Our starting design is a minibinder of 85 residues, and it lays two helices and their connecting loop against ribosome-binding factor A from the Bacteroidota/Chlorobiota group. Nothing here is measured in the lab: both the structures and the effects on binding are computed.

The target sequence is: MSIRTERVAALLKSDIGGILQMEYQHDAMLTVTTVRVSPDLMQAHVYLSIFSNQDNNTEIFEFIREKTPEIRKKLASRIRHQVRRIPEIHFHLDDTAEYVEKIDALFRKIHDENKDAGDRDQGSEDSGSEDKGSS

The starting binder is: DEEEEEEARRIKENALKFFLGLVRRVRKEFKNKSAKRRREIVEELFDEMVELVREALGEYLSEEQFEEFEREARRALEEVLREAQ

The binder's first helix runs from the target's Q21 and M22, past the strand residues M29 and F51, to F107. Its loop sits by I110, E113 and N114 on a target helix. Its second helix returns along the target's L106 and I103 to T31, and ends near S14 and G18. We compare each mutant with the best design so far, which we call the template.

We begin with L52->S, in the binder's second helix, where the leucine rests against the target's I103. Predicted affinity falls sharply. The serine touches the target's Y99 instead, and is probably too small and polar to cover the surface that leucine covered. We keep the starting design.

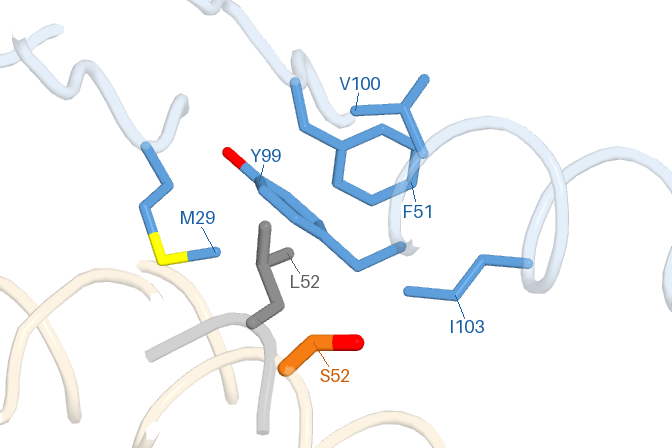
L52->S near the target's M29, F51, Y99 and I103, with the old side chain gray, the new one orange and target residues blue. In every panel, a dashed line is a polar contact in that particular model; the text goes by what most predictions agree on, which may be fewer bonds.

In the first helix, we combine A15->L and F18->I. The binder's A15 only grazes the target's M29. Its F18 lies against the target's A28, M29, F51 and N53, and its backbone hydrogen-bonds to N53. The pair is predicted to impair binding severely, and no reliable pose emerges. Losing the ring or crowding the alanine's position could be responsible, and we cannot separate the two.

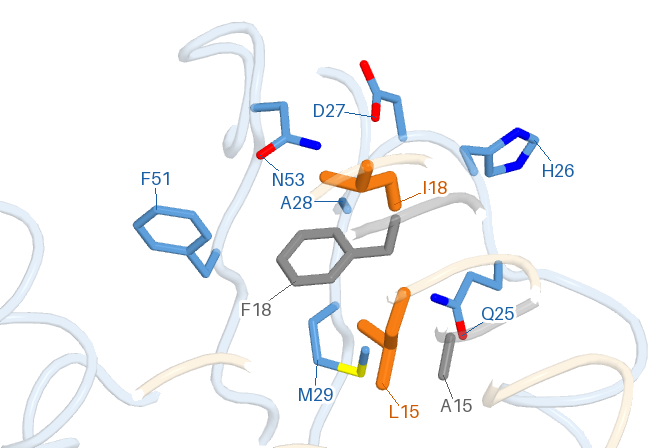
F18->I and A15->L, laid onto the template's pose, near the target's A28, M29, F51 and N53.

Now take V26->A, K33->F and L52->H together. The valine touches the target's F107 and the leucine touches I103. The loop lysine leans on the target's I110, with a salt bridge to E113 and a hydrogen bond to N114. Predicted affinity is higher. The alanine still meets F107, the phenylalanine lies across I110, E113 and N114, and the histidine reaches the target's M29 and Y99. The flat rings may cover these surfaces better, although no single mutation can claim the gain. This mutant becomes the template.

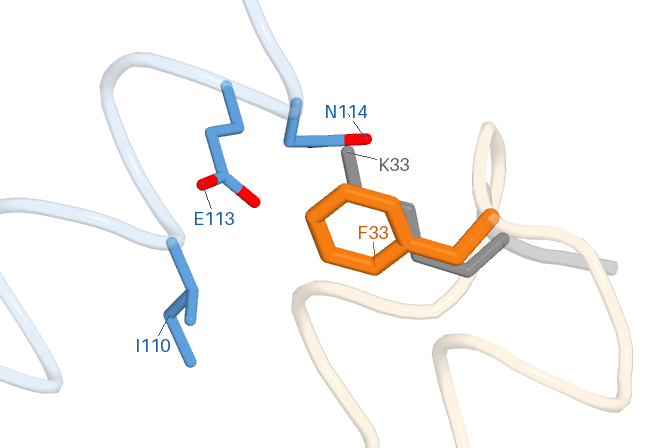
K33->F by the target's I110, E113 and N114, with the old binder laid onto the new pose.

At the end of the second helix we try Y60->Q. The tyrosine sits against the target's G18 and hydrogen-bonds to the backbone of S14 and G18. Predicted affinity drops steeply. The glutamine finds no lasting contact, and the whole binder shifts. Glycine leaves a helix surface open to a flat ring, so the tyrosine probably anchors this end in a way a flexible amide cannot. The tyrosine stays.

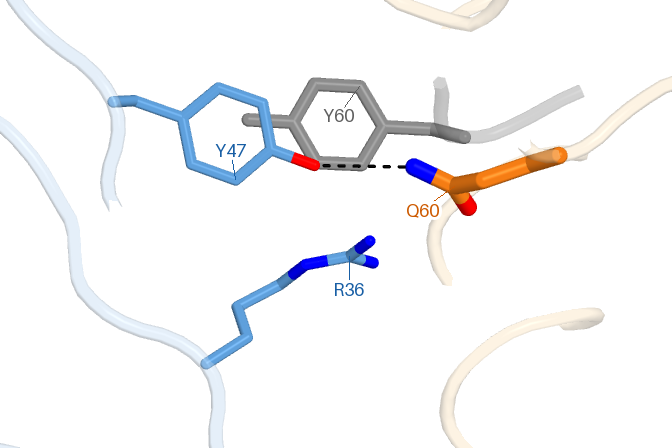
Y60->Q, with the old binder laid onto the new pose and the target's R36 and Y47 drawn.

Next comes E29->Y, late in the first helix. In the template, this glutamate touches the target's I110 and H111, and hydrogen-bonds to H111 and N114. The mutation is predicted to impair binding. The tyrosine touches those same residues but makes neither hydrogen bond, suggesting that added surface does not make up for the polar pairing. We leave it behind.

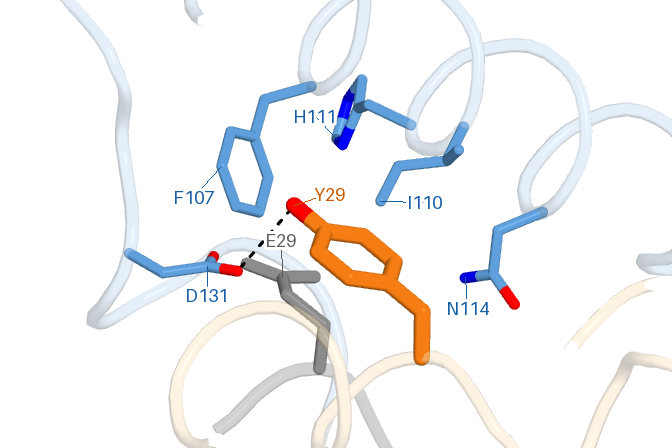
E29->Y among the target's F107, I110, H111 and N114.

The following mutant pairs E29->Y with E6->R. The binder's E29 starts with the same partners, while its E6 has no stable contact with the target. Here predicted affinity is much lower. The tyrosine sits as before, and the arginine finds no partner. Since the tyrosine alone costs less, the charge reversal seems to add harm, but the contacts do not show how. Neither mutation is kept.

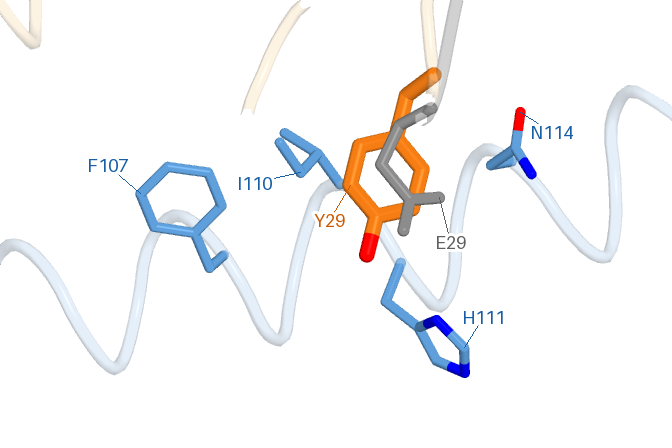
E29->Y in the mutant that also carries E6->R, by the target's F107, I110, H111 and N114.

Near the start of the first helix, E7->L replaces a glutamate that touches the target's M22 and forms a salt bridge with R78. Predicted affinity rises. The leucine settles against the target's G18 and M22. Nearby, the binder's E6 now touches M22, its R10 hydrogen-bonds to that residue's backbone, and its N14 gains a hydrogen bond to the target's Q21. A nonpolar side chain apparently suits this methionine and glycine surface well enough to outweigh the salt bridge. We carry the leucine forward in the new template.

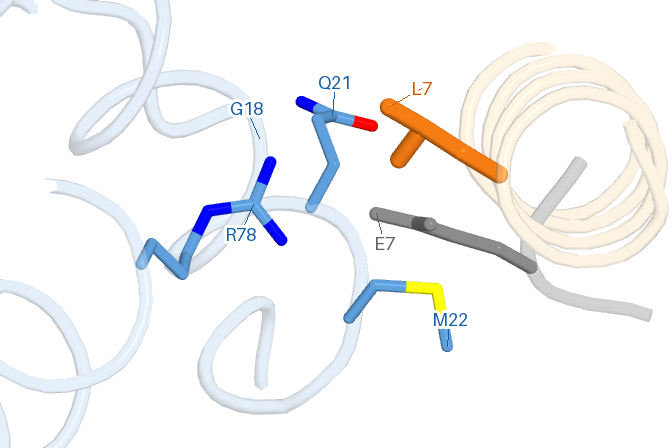
E7->L beside the target's G18, Q21, M22 and R78.

With H52->N, we change the histidine that spans the target's M29 and Y99. This is predicted to impair binding greatly. The asparagine keeps Y99 but loses M29. Like the earlier serine, it may be too small to fill the space beside the target's strands. The template keeps its histidine.

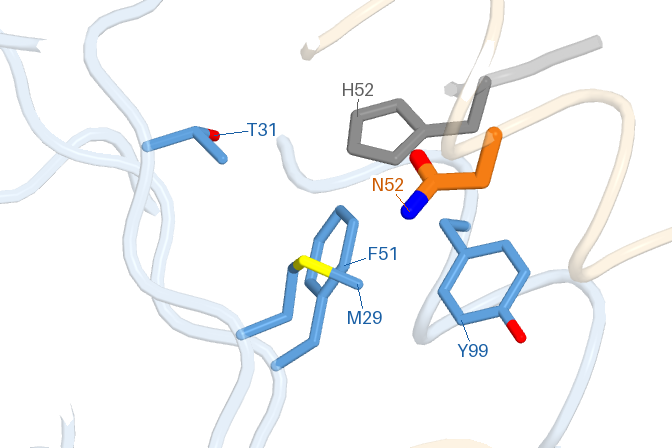
H52->N near the target's M29, T31, F51 and Y99.

We then change both helices, with G21->S and E48->I. The glycine hardly meets the target's N53, and the glutamate lies against the target's K102 and I103. The combination is predicted to improve binding. The serine hydrogen-bonds to N53 through both side chain and backbone, and the isoleucine adds the target's Y99 to the glutamate's contacts. The binder's R25 also bonds to N53, while its F18 leaves N53 and reaches Y99 and I103. The gain may come from better polar pairing, a more nonpolar core, or both. This is now our template.

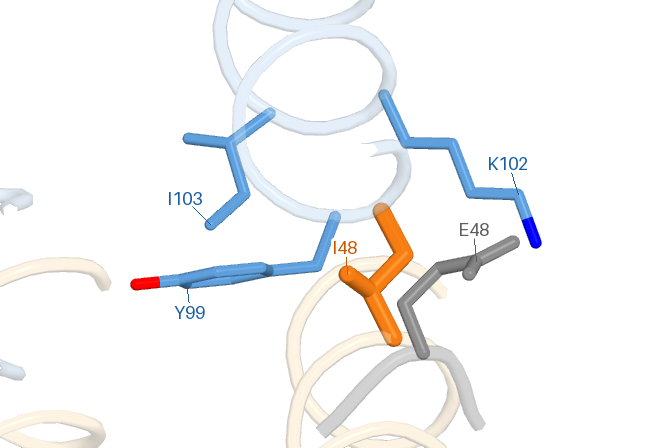
E48->I against the target's Y99, K102 and I103.

Consider L7->I with F18->R. The leucine covers the target's G18 and M22, and the phenylalanine sits among the target's M29, F51, Y99 and I103. Predicted affinity falls a long way, and the model cannot place the binder with confidence. Putting a charge into that nonpolar cluster is a likely cause, though the differently branched isoleucine may contribute. We discard both.

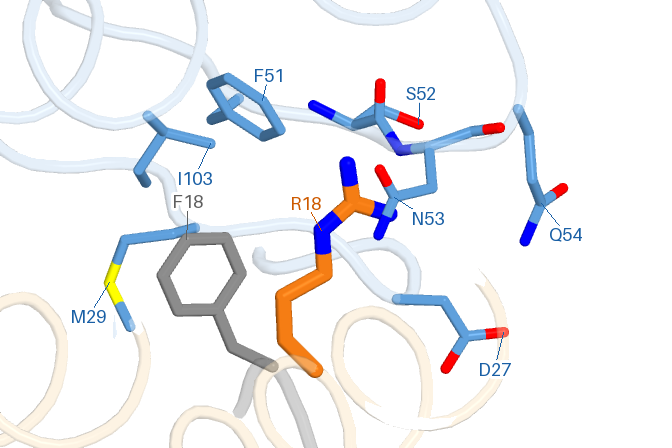
F18->R, laid onto the template's pose, near the target's M29, F51, N53 and I103.

Along the first helix we try R10->L, R25->M and E29->N. The binder's R10 touches the target's M22 and bonds to its backbone, R25 bonds to N53 and touches F107, and E29 bonds to N114 and touches I110. Predicted affinity is lower. The leucine and methionine stay in contact but lose the arginines' hydrogen bonds, and the asparagine, still on I110, bonds to N114 only through its backbone. Those long polar side chains probably help as a group, and the template retains them.

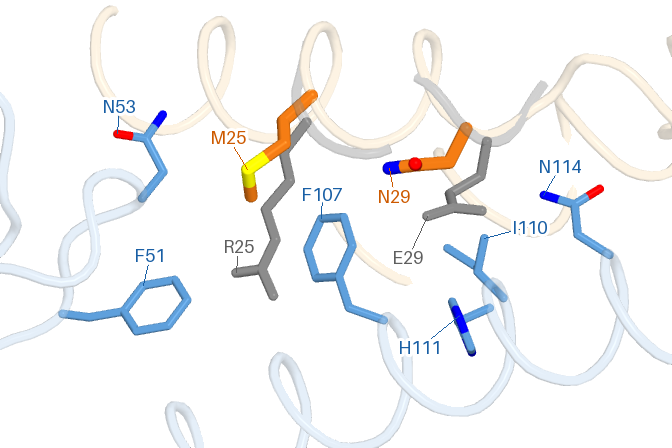
E29->N and R25->M near the target's N53, F107, I110 and N114.

Back on the second helix, we have L57->P and E59->N. The leucine rests on the target's Q21 and T31, and the glutamate touches and hydrogen-bonds to S14. The result is a large fall in predicted affinity. Neither replacement holds a contact, and the binder's neighboring A56 loses T31. Proline may distort the helix and asparagine may be too short, with their shares unknown. The template stands.

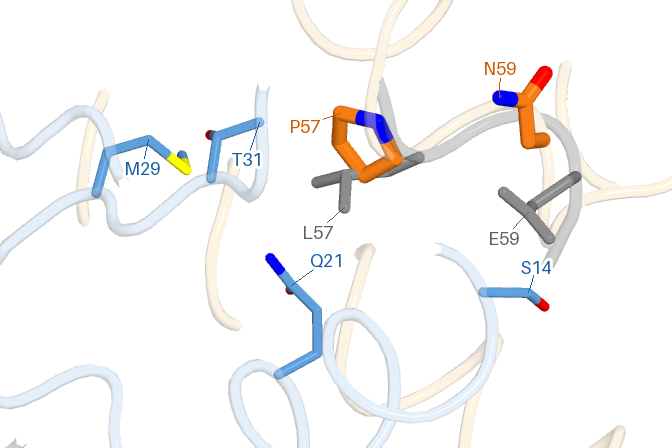
L57->P and E59->N near the target's S14, Q21, M29 and T31.

R37->D reverses a charge just after the binder's loop. The arginine forms a salt bridge with the target's E113, but also lies near the positive K109. Predicted affinity is essentially unchanged. The aspartate has no persistent contact, so losing an attraction and a repulsion may roughly cancel. We stay with the arginine.

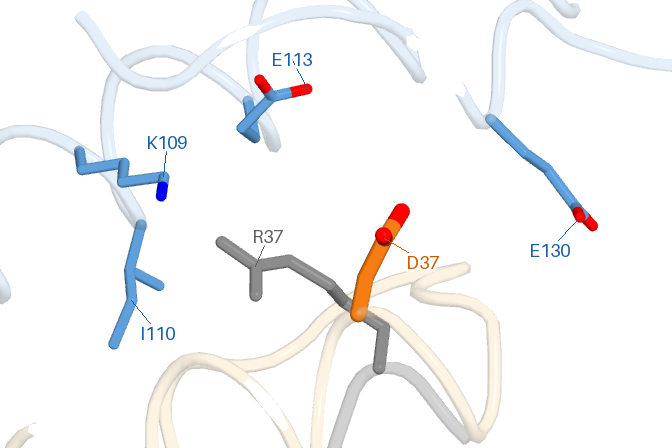
R37->D near the target's K109, I110 and E113.

Another mutant brings together L22->W, E44->T and L57->I. The binder's L22 touches the target's F51 and I103, its E44 touches L106, and its L57 touches Q21 and T31. Predicted affinity is far lower. The tryptophan spreads onto the target's S52, N53 and F107 as well, and the threonine keeps L106, but the isoleucine only brushes Q21. The pose shifts and contacts loosen near the start of the first helix. The bulky ring may lever the binder out of place, though the other mutations could share the blame. None is carried forward.

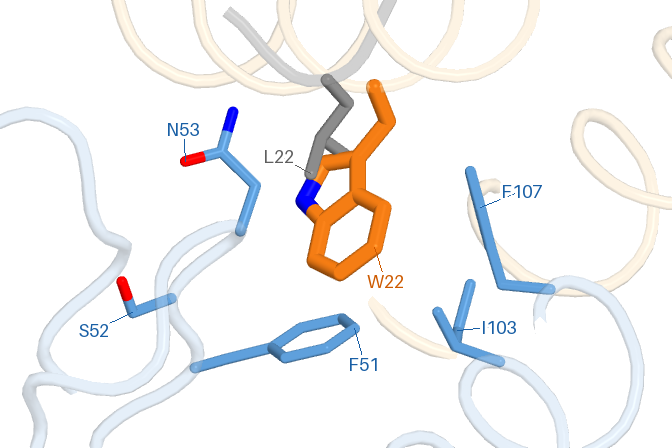
L22->W among the target's F51, S52, N53, I103 and F107.

Now we combine F18->Y, H52->Q and E59->N. The phenylalanine occupies its nonpolar cluster, the histidine touches the target's M29, T31 and Y99 and hydrogen-bonds to T31, and the glutamate bonds to S14. Together these mutations are predicted to impair binding badly. The tyrosine gives up the target's Y99 and I103 for A28, S52 and N53, perhaps because its hydroxyl needs more polar surroundings. The glutamine keeps only Y99, and the asparagine loses S14. Any of these losses could matter, and the template is unchanged.

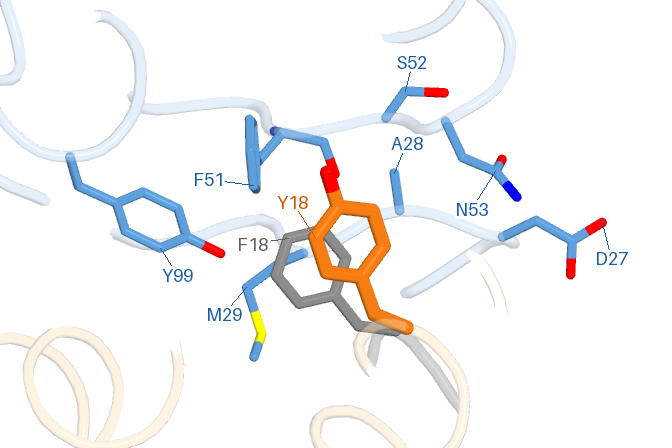
F18->Y near the target's A28, M29, F51, N53 and Y99.

We turn to L7->A with E29->I. The leucine meets the target's G18 and M22, while the glutamate touches I110 and bonds to N114. Predicted affinity declines sharply. The alanine reaches only M22, and the binder's E6 and R10 no longer rest against that residue. The isoleucine touches the target's F107, I110, H111 and N114 without a hydrogen bond. Less nonpolar cover at one end and lost polar pairing at the other may both contribute.

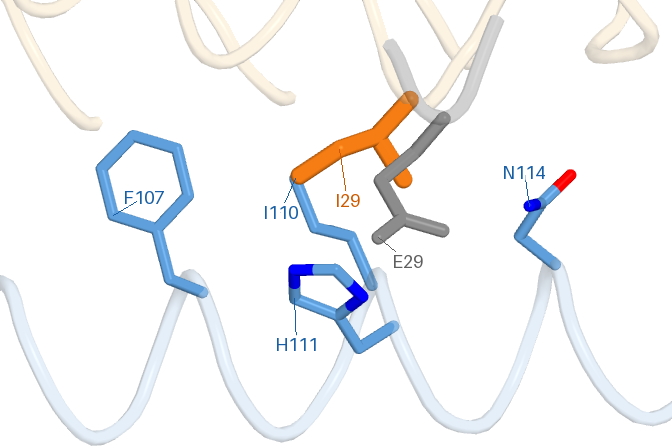
E29->I by the target's F107, I110, H111 and N114.

The best design overall is therefore the template that gained G21->S and E48->I, on top of V26->A, K33->F, L52->H and E7->L. Its predicted affinity is much higher than that of the starting design, and its interface is modelled with confidence.

Its sequence is: DEEEEELARRIKENALKFFLSLVRRARKEFKNFSAKRRREIVEELFDIMVEHVREALGEYLSEEQFEEFEREARRALEEVLREAQ

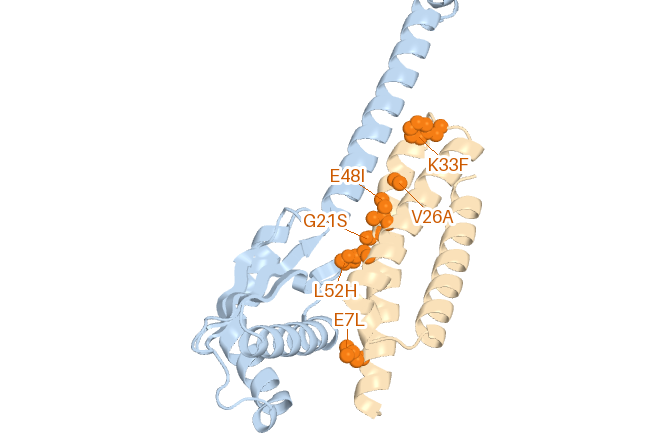
The final complex, with the target pale blue, the binder pale orange and side chains that differ from the start as orange spheres.

So what does this target want? The predictions favor a nonpolar center, with the binder's F18, L22 and I48 covering the patch formed by the target's M29, F51, Y99 and I103. Beside it, binder position 52 does well with a histidine reaching the target's M29 and T31, and poorly with small polar residues. Near the target's G18, they favor leucine at binder position 7 and the hydrogen-bonding ring of the binder's Y60. These two positions and position 52 have the clearest evidence from single mutations.

Around the edges, the predictions favor the binder's R10, S21, R25, E29 and E59 as hydrogen-bond partners for the target's M22 backbone, N53, N114 and S14. They also favor the binder's F33 over the target's I110 and its L57 against Q21 and T31, although most of this evidence comes from combined mutations. Binder position 37 tolerates either charge. The changes to be wary of are replacing the binder's F18, enlarging its L22, putting proline in the second helix, and trading edge hydrogen bonds for bulk.